# Reading a minibinder interface on thioredoxin

The surface this binder covers consists mostly of loops around thioredoxin's active-site motif, flanked by short stretches of helix. The target is the thioredoxin of Candidatus Schneideria nysicola, and the binder is a 70-residue helical miniprotein. All structures and binding changes here come from computation, not from experiment.

Target sequence: MNNVDNKIIYLNDKNFDKVVLQSDTACLVDFWADWCAPCKQISAILDEICKDFDKNLIIAKLNVSEYTSIANKYNIRSIPTLLLFRNGEVIANKTGSCSKEQLMTFLRTSI

Starting binder: PKSFKEYLLEIIDILKKNKDRKEAARIGHKIARRAVYREYRNKLSEKELEELTDELLSRIFFIVVMGVNQ

Predicted starting complex, target first:
Amino acid sequence: MNNVDNKIIYLNDKNFDKVVLQSDTACLVDFWADWCAPCKQISAILDEICKDFDKNLIIAKLNVSEYTSIANKYNIRSIPTLLLFRNGEVIANKTGSCSKEQLMTFLRTSI
Amino acid sequence: PKSFKEYLLEIIDILKKNKDRKEAARIGHKIARRAVYREYRNKLSEKELEELTDELLSRIFFIVVMGVNQ
Repeated sequence: MNNVDNKIIYLNDKNFDKVVLQSDTACLVDFWADWCAPCKQISAILDEICKDFDKNLIIAKLNVSEYTSIANKYNIRSIPTLLLFRNGEVIANKTGSCSKEQLMTFLRTSI
Repeated sequence: PKSFKEYLLEIIDILKKNKDRKEAARIGHKIARRAVYREYRNKLSEKELEELTDELLSRIFFIVVMGVNQ
């Protein structure tokens, strides 16, 4: 009935706090931009795995070109960058492109 | 002939002037690609040239648009 965990959430300045900071569920935030070719690889992997992490992980994306203030707040210095949030805090990060296996390993060791 | 530095200054100028960030990034990428290929085509593979192009544009974006000093 409440099956909302199977989709990727696109963040903006109005929903960032509620989705990422105030949730009891861990949240993986993908920082990306349209001009970032390796970001497309990460996006495809996230689309592939999001249905596997339904209730245990929120997967969200933030466009750094559109929401520069949020990206600056979290000291994003390159993209793609993945930040893992839990209970309002960043608990892990991963920069650069990666394989699906590397991403799954990152998530398993960090959650 | 235009130096690598002159290409970098053009990318910086485009990113500063153009309010349409998607268009600025497209133009900046074209300039970055030209600069990288001219400097490195005989030294790097096609894949490496494309990766360096993306990295160059990304680095300038973070310095110019995001204000990152490193």

The starting binder has no reliably modelled position on the target. Each round makes replacements in the working design, the best so far, and is judged against it.

## Round 1

What does Q70->E do at the binder's C-terminal tip?

Result: Computed binding is essentially unchanged. The binder finds no convincing placement with either glutamine or glutamate, so there are no contacts to compare. The starting sequence remains the working design.

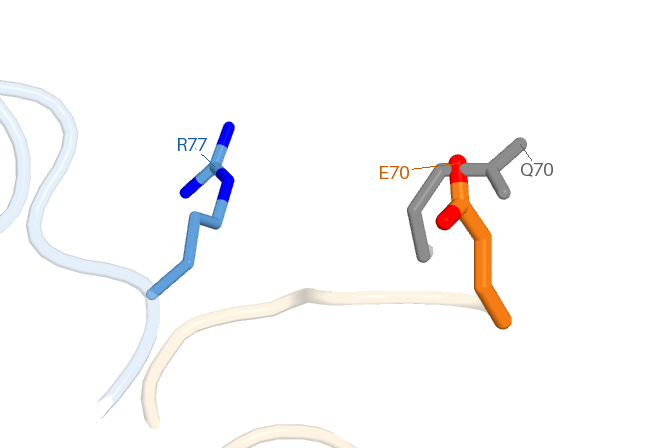
Q70->E with target R77, showing the old side chain in gray, the new one in orange and the target in blue. Each close-up shows one of several predicted models, with close polar atoms joined by dashes; the discussion ignores those that don't recur across predictions.

## Round 2

What happens with A25->S/D54->E/S58->Q, in binder helices 2 and 3?

Result: The modelled interface improves, and all three are kept. The binder now has a defined position. S25 lies against target D34 and W35, hydrogen-bonding to the W35 backbone. E54 meets target A37 and P38 and bonds to the A37 backbone, while Q58 touches target W35 and I79 and bonds to the I79 backbone. Polar side chains may suit the exposed backbone here, but no single replacement can take the credit.

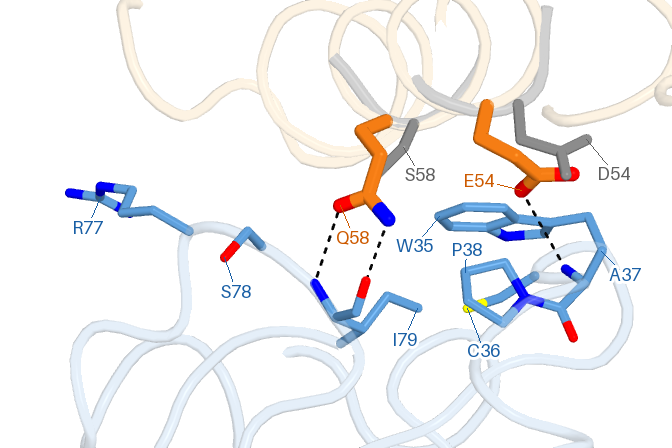
S58->Q and D54->E beside target W35, A37, P38 and I79.

## Round 3

How does the binder fare with R21->K in helix 2 and Q58->P/F62->L in helix 3?

Result: Computed binding goes down sharply, and the set is dropped. No dependable complex remains. R21 had formed salt bridges with target D34 and E66, Q58 had bonded to the target backbone, and F62 had covered target I76 through I79. Proline disrupts helices and cannot make that bond, and leucine offers less surface than phenylalanine, so either could contribute.

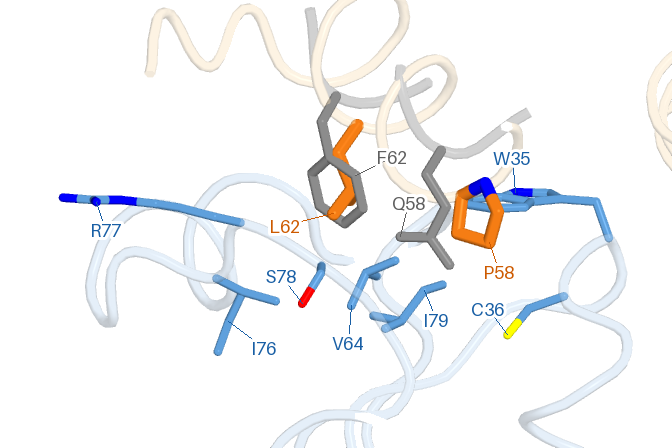
F62->L and Q58->P near target W35 and the I76 to I79 loop.

## Round 4

What follows from E54->S/F61->H/F62->E, all in helix 3?

Result: The modelled interface deteriorates severely, so none is kept. The binder's placement becomes uncertain. F61 had rested against target W35, V64 and S65, with F62 along the I76 to I79 loop. Making both more polar plausibly weakens a hydrophobic core, though shortening E54, which reached target A37 and P38, may also matter.

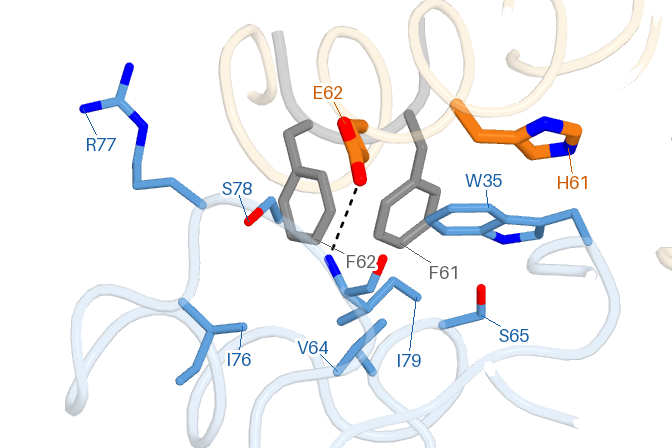
F62->E and F61->H with target W35, V64, S65 and I76 to I79.

## Round 5

What is the effect of L57->M in helix 3?

Result: Computed binding goes up, and M57 joins the working design. Both residues contact target W35, but flexible methionine may fit the indole ring better than branched leucine. Elsewhere, binder K22 gains salt bridges to target D34 and E66, while binder R21 and S25 lose nonpolar contact with target E66 and D34, respectively.

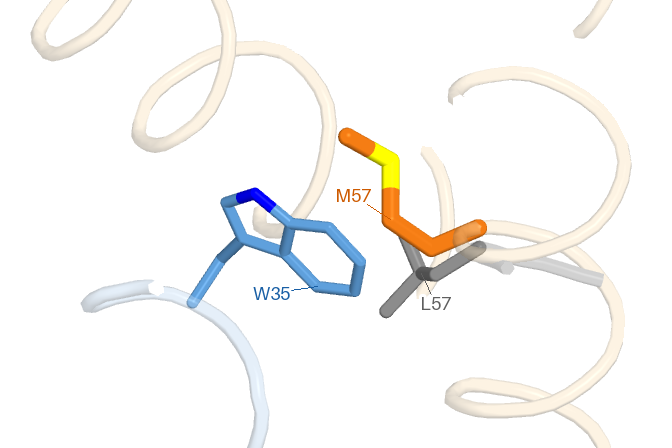
L57->M beside target W35.

## Round 6

What about F62->M, a little further along helix 3?

Result: The modelled interface deteriorates, and F62 stays. Methionine still meets target R77, S78 and I79 but misses I76, although binder Q58 gains contact with target S78. This isolated replacement suggests that a broad aromatic ring covers the loop better than a slender chain.

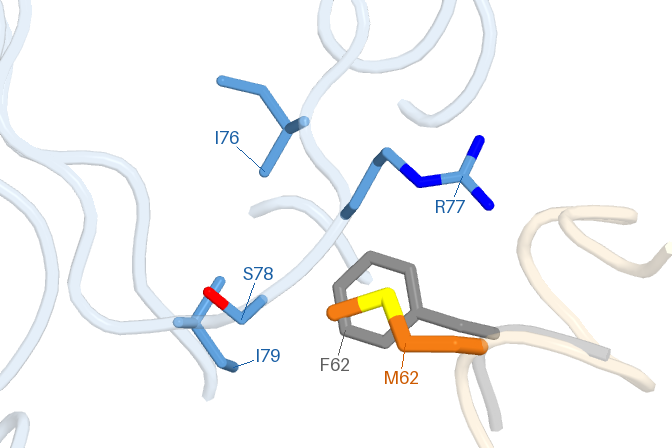
F62->M against target I76, R77, S78 and I79.

## Round 7

How does R21->I/E54->D/N69->D, spanning helix 2, helix 3 and the tail, turn out?

Result: Computed binding goes up, and the set is carried forward. R21 only grazed target S65, whereas I21 sits against it, as binder K22 now does too. The shorter D54 keeps target P38 but loses C36 and A37, including the backbone hydrogen bond. Binder M66 also loses a hydrogen bond to target N72, and position 69 has no lasting contact either way. Closer packing around target S65 may outweigh the losses.

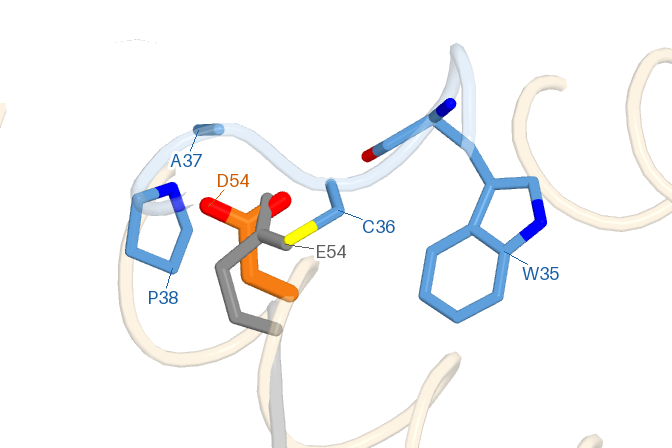
E54->D near target C36, A37 and P38.

## Round 8

What comes of placing leucine in helices 2 and 3 with S25->L/F61->L?

Result: Computed binding goes down steeply, and both are discarded. The model no longer settles on a placement. S25 only brushed target W35 and S65, so leucine might crowd that spot. Removing the F61 ring could also leave a gap against target W35, V64 and S65.

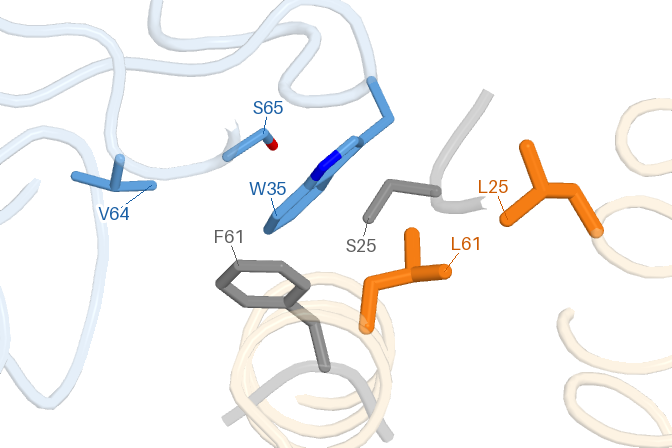
F61->L and S25->L with target W35, V64 and S65.

## Round 9

What does I21->L/F62->E do to helices 2 and 3?

Result: The modelled interface deteriorates greatly, leaving the working design as it was. No trustworthy complex is predicted. Swapping isoleucine for its isomer beside target S65 is chemically mild. The likelier cause is a charged glutamate where the F62 ring covered target I76 through I79, even with target R77 nearby.

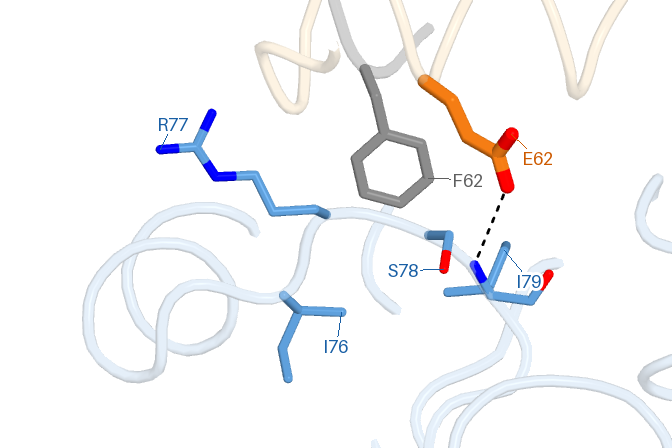
F62->E beside target I76, R77, S78 and I79.

## Round 10

How does the design respond to S25->G/D54->P, in the same two helices?

Result: Computed binding goes down by a wide margin, and neither is kept. The binder loses its defined position. S25 lay lightly against target W35 and S65, and D54 met target P38. Glycine and proline both tend to destabilize helices, so the damage may lie in the binder's own shape.

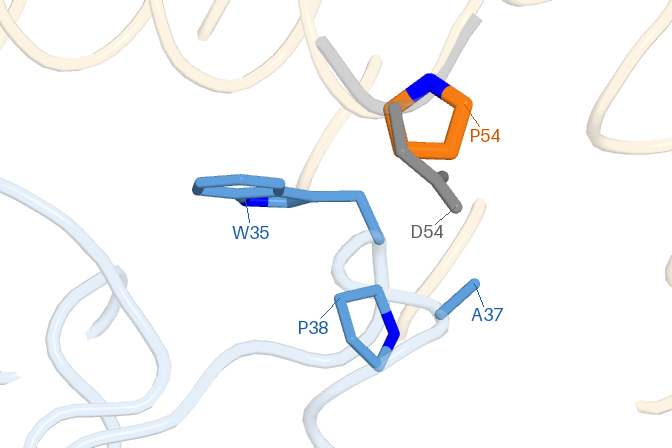
D54->P near target W35, A37 and P38.

## Round 11

What happens with I21->V in helix 2 and D54->F in helix 3?

Result: The modelled interface improves, and both enter the working design. V21 keeps target S65 and adds T68. Where D54 reached only target P38, F54 also meets W35, C36 and I79, a nonpolar patch that should suit a ring. Binder Q58 shifts its packing from target I79 to S78. The gain comes despite binder K22 losing its salt bridge to target D34 and binder H29 its hydrogen bond to the target W35 backbone.

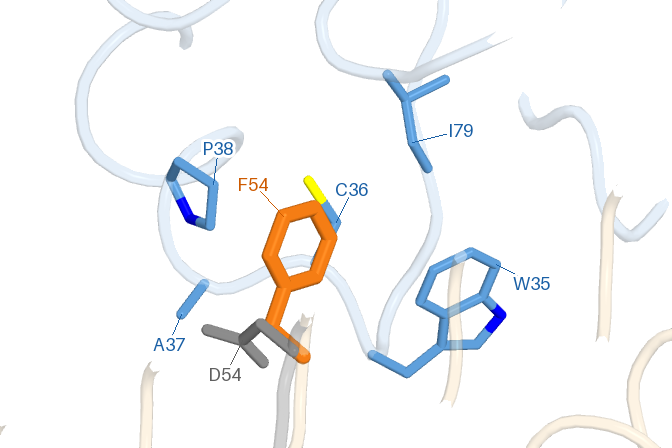
D54->F among target W35, C36, P38 and I79.

## Round 12

What is the outcome of F54->D/L56->V/M66->L, all in helix 3?

Result: Computed binding goes down, so the set is rejected. D54 retreats to target P38 alone. L66 touches target T68, A71 and N72, as M66 did, and position 56 makes no consistent contact. The polar bonds of binder K22 to target D34 and binder H29 to target W35 return, while K22 loses a backbone bond with target S65. Losing the ring is a plausible cause.

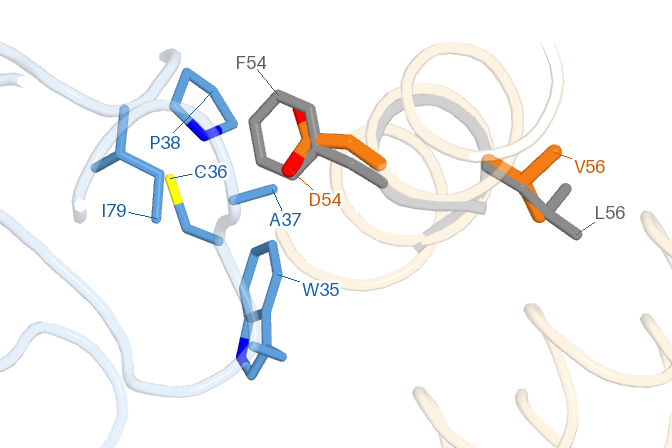
F54->D and L56->V with target W35, C36, P38 and I79.

## Round 13

And F54->D/M66->L together with I12->V in helix 1?

Result: The modelled interface again deteriorates, and nothing is carried forward. Position 12 stays out of steady contact, D54 keeps only target P38, and L66 loses target A71. The same K22 and H29 bonds return without rescuing the design. This fits a preference for F54, but both reversions also carry M66->L, so the causes cannot be separated.

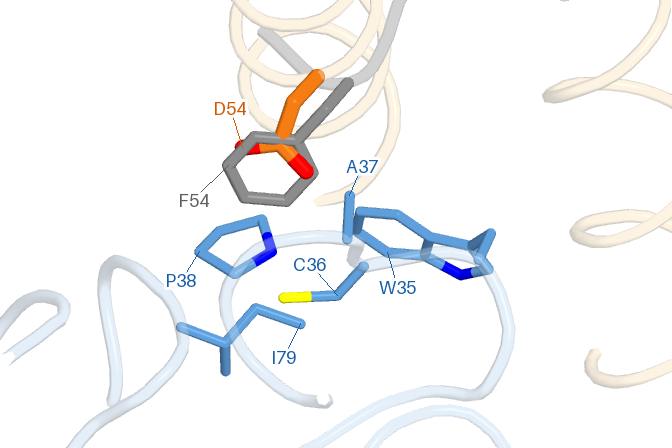
F54->D near target W35, C36, P38 and I79.

## Round 14

What does F61->L/F62->K/M66->F do to the far end of helix 3?

Result: Computed binding goes down drastically, and all three are dropped. No credible placement survives. The rings that covered target W35, V64, S65 and I76 through I79 are gone, and lysine brings positive charge near target R77. F66 might also be too bulky where methionine met target T68, A71 and N72.

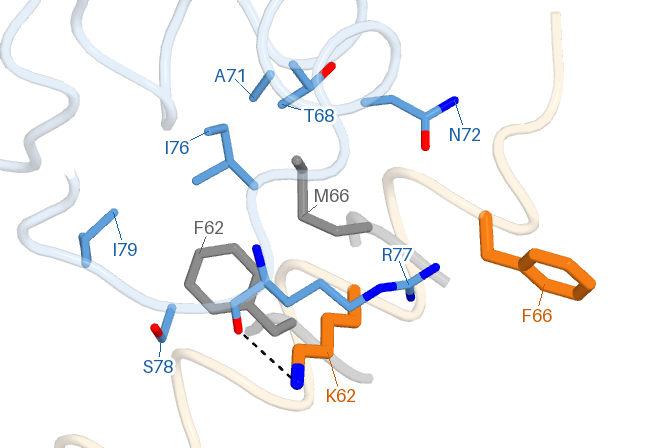
F62->K and M66->F with target T68, A71, N72 and I76 to I79.

## Round 15

What follows from S25->G in helix 2 and D69->K in the tail?

Result: The modelled interface deteriorates, so the working design stands. G25 still skims target W35 but no longer S65, and neither residue at 69 holds a contact. These small differences explain little, though helix flexibility or the charge reversal may matter. The complex survives with glycine here, hinting that proline is the more damaging replacement in round 10.

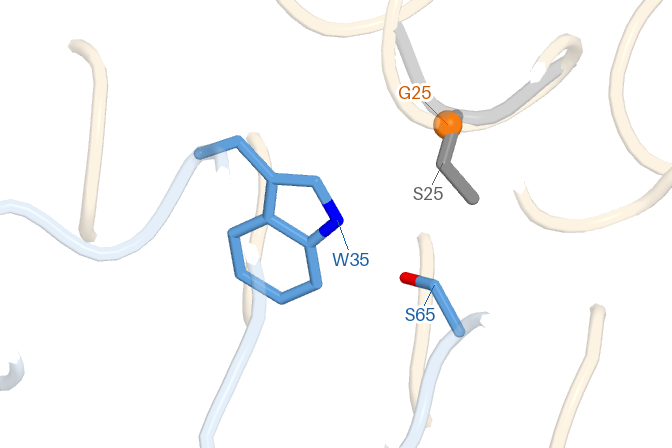
S25->G near target W35 and S65.

## Round 16

How does M57->F/Q58->E in helix 3 compare?

Result: Computed binding holds about steady, and the pair is not adopted. F57 contacts target W35 as methionine does. E58 preserves glutamine's contacts with target W35 and S78 and its hydrogen bond to the I79 backbone, probably because both side chains offer an acceptor oxygen at the same reach.

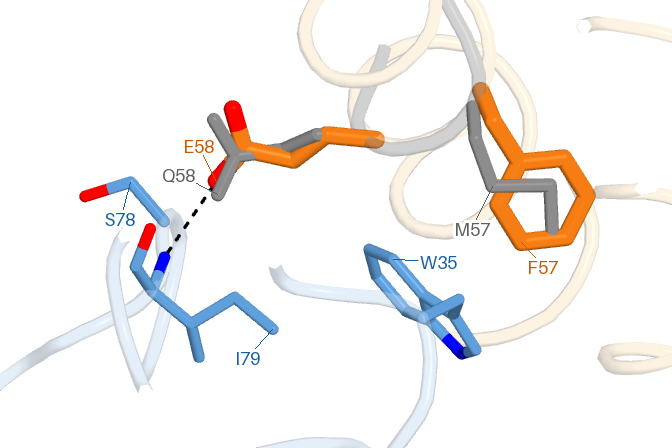
Q58->E and M57->F with target W35, S78 and I79.

## What this target wants from a binder

The best design overall comes from round 11, and its computed binding is far above that of the start, with a confidently modelled interface.

Final binder: PKSFKEYLLEIIDILKKNKDVKEASRIGHKIARRAVYREYRNKLSEKELEELTFELMQRIFFIVVMGVDQ

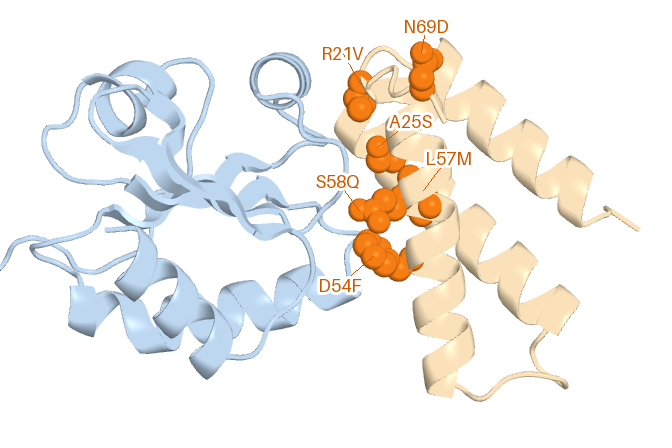
The final complex, with the target pale blue, the binder pale orange and side chains that differ from the start as orange spheres.

The predictions favor a largely hydrophobic face on helix 3. Binder F54, M57, Q58 and F61, together with H29 from helix 2, surround target W35, and F54 extends to target C36, P38 and I79. Binder F62 covers target I76 through I79 and has the clearest case for an aromatic ring, since methionine alone scores worse there. The preference for rings at 54 and 61 rests on combined replacements.

Methionine is favored over leucine at binder position 57, and a hydrogen-bond acceptor at 58 suits the target I79 backbone. At the edges, binder V21 meets target S65 and T68, binder K22 pairs with target E66, binder M66 lies against target T68, A71 and N72, and binder V68 touches target R77. Small serine is retained at binder position 25.

The predictions argue against proline in helix 3, charge at 62, smaller side chains at 61 or 62, and giving up nonpolar coverage at 54 to recover peripheral polar bonds.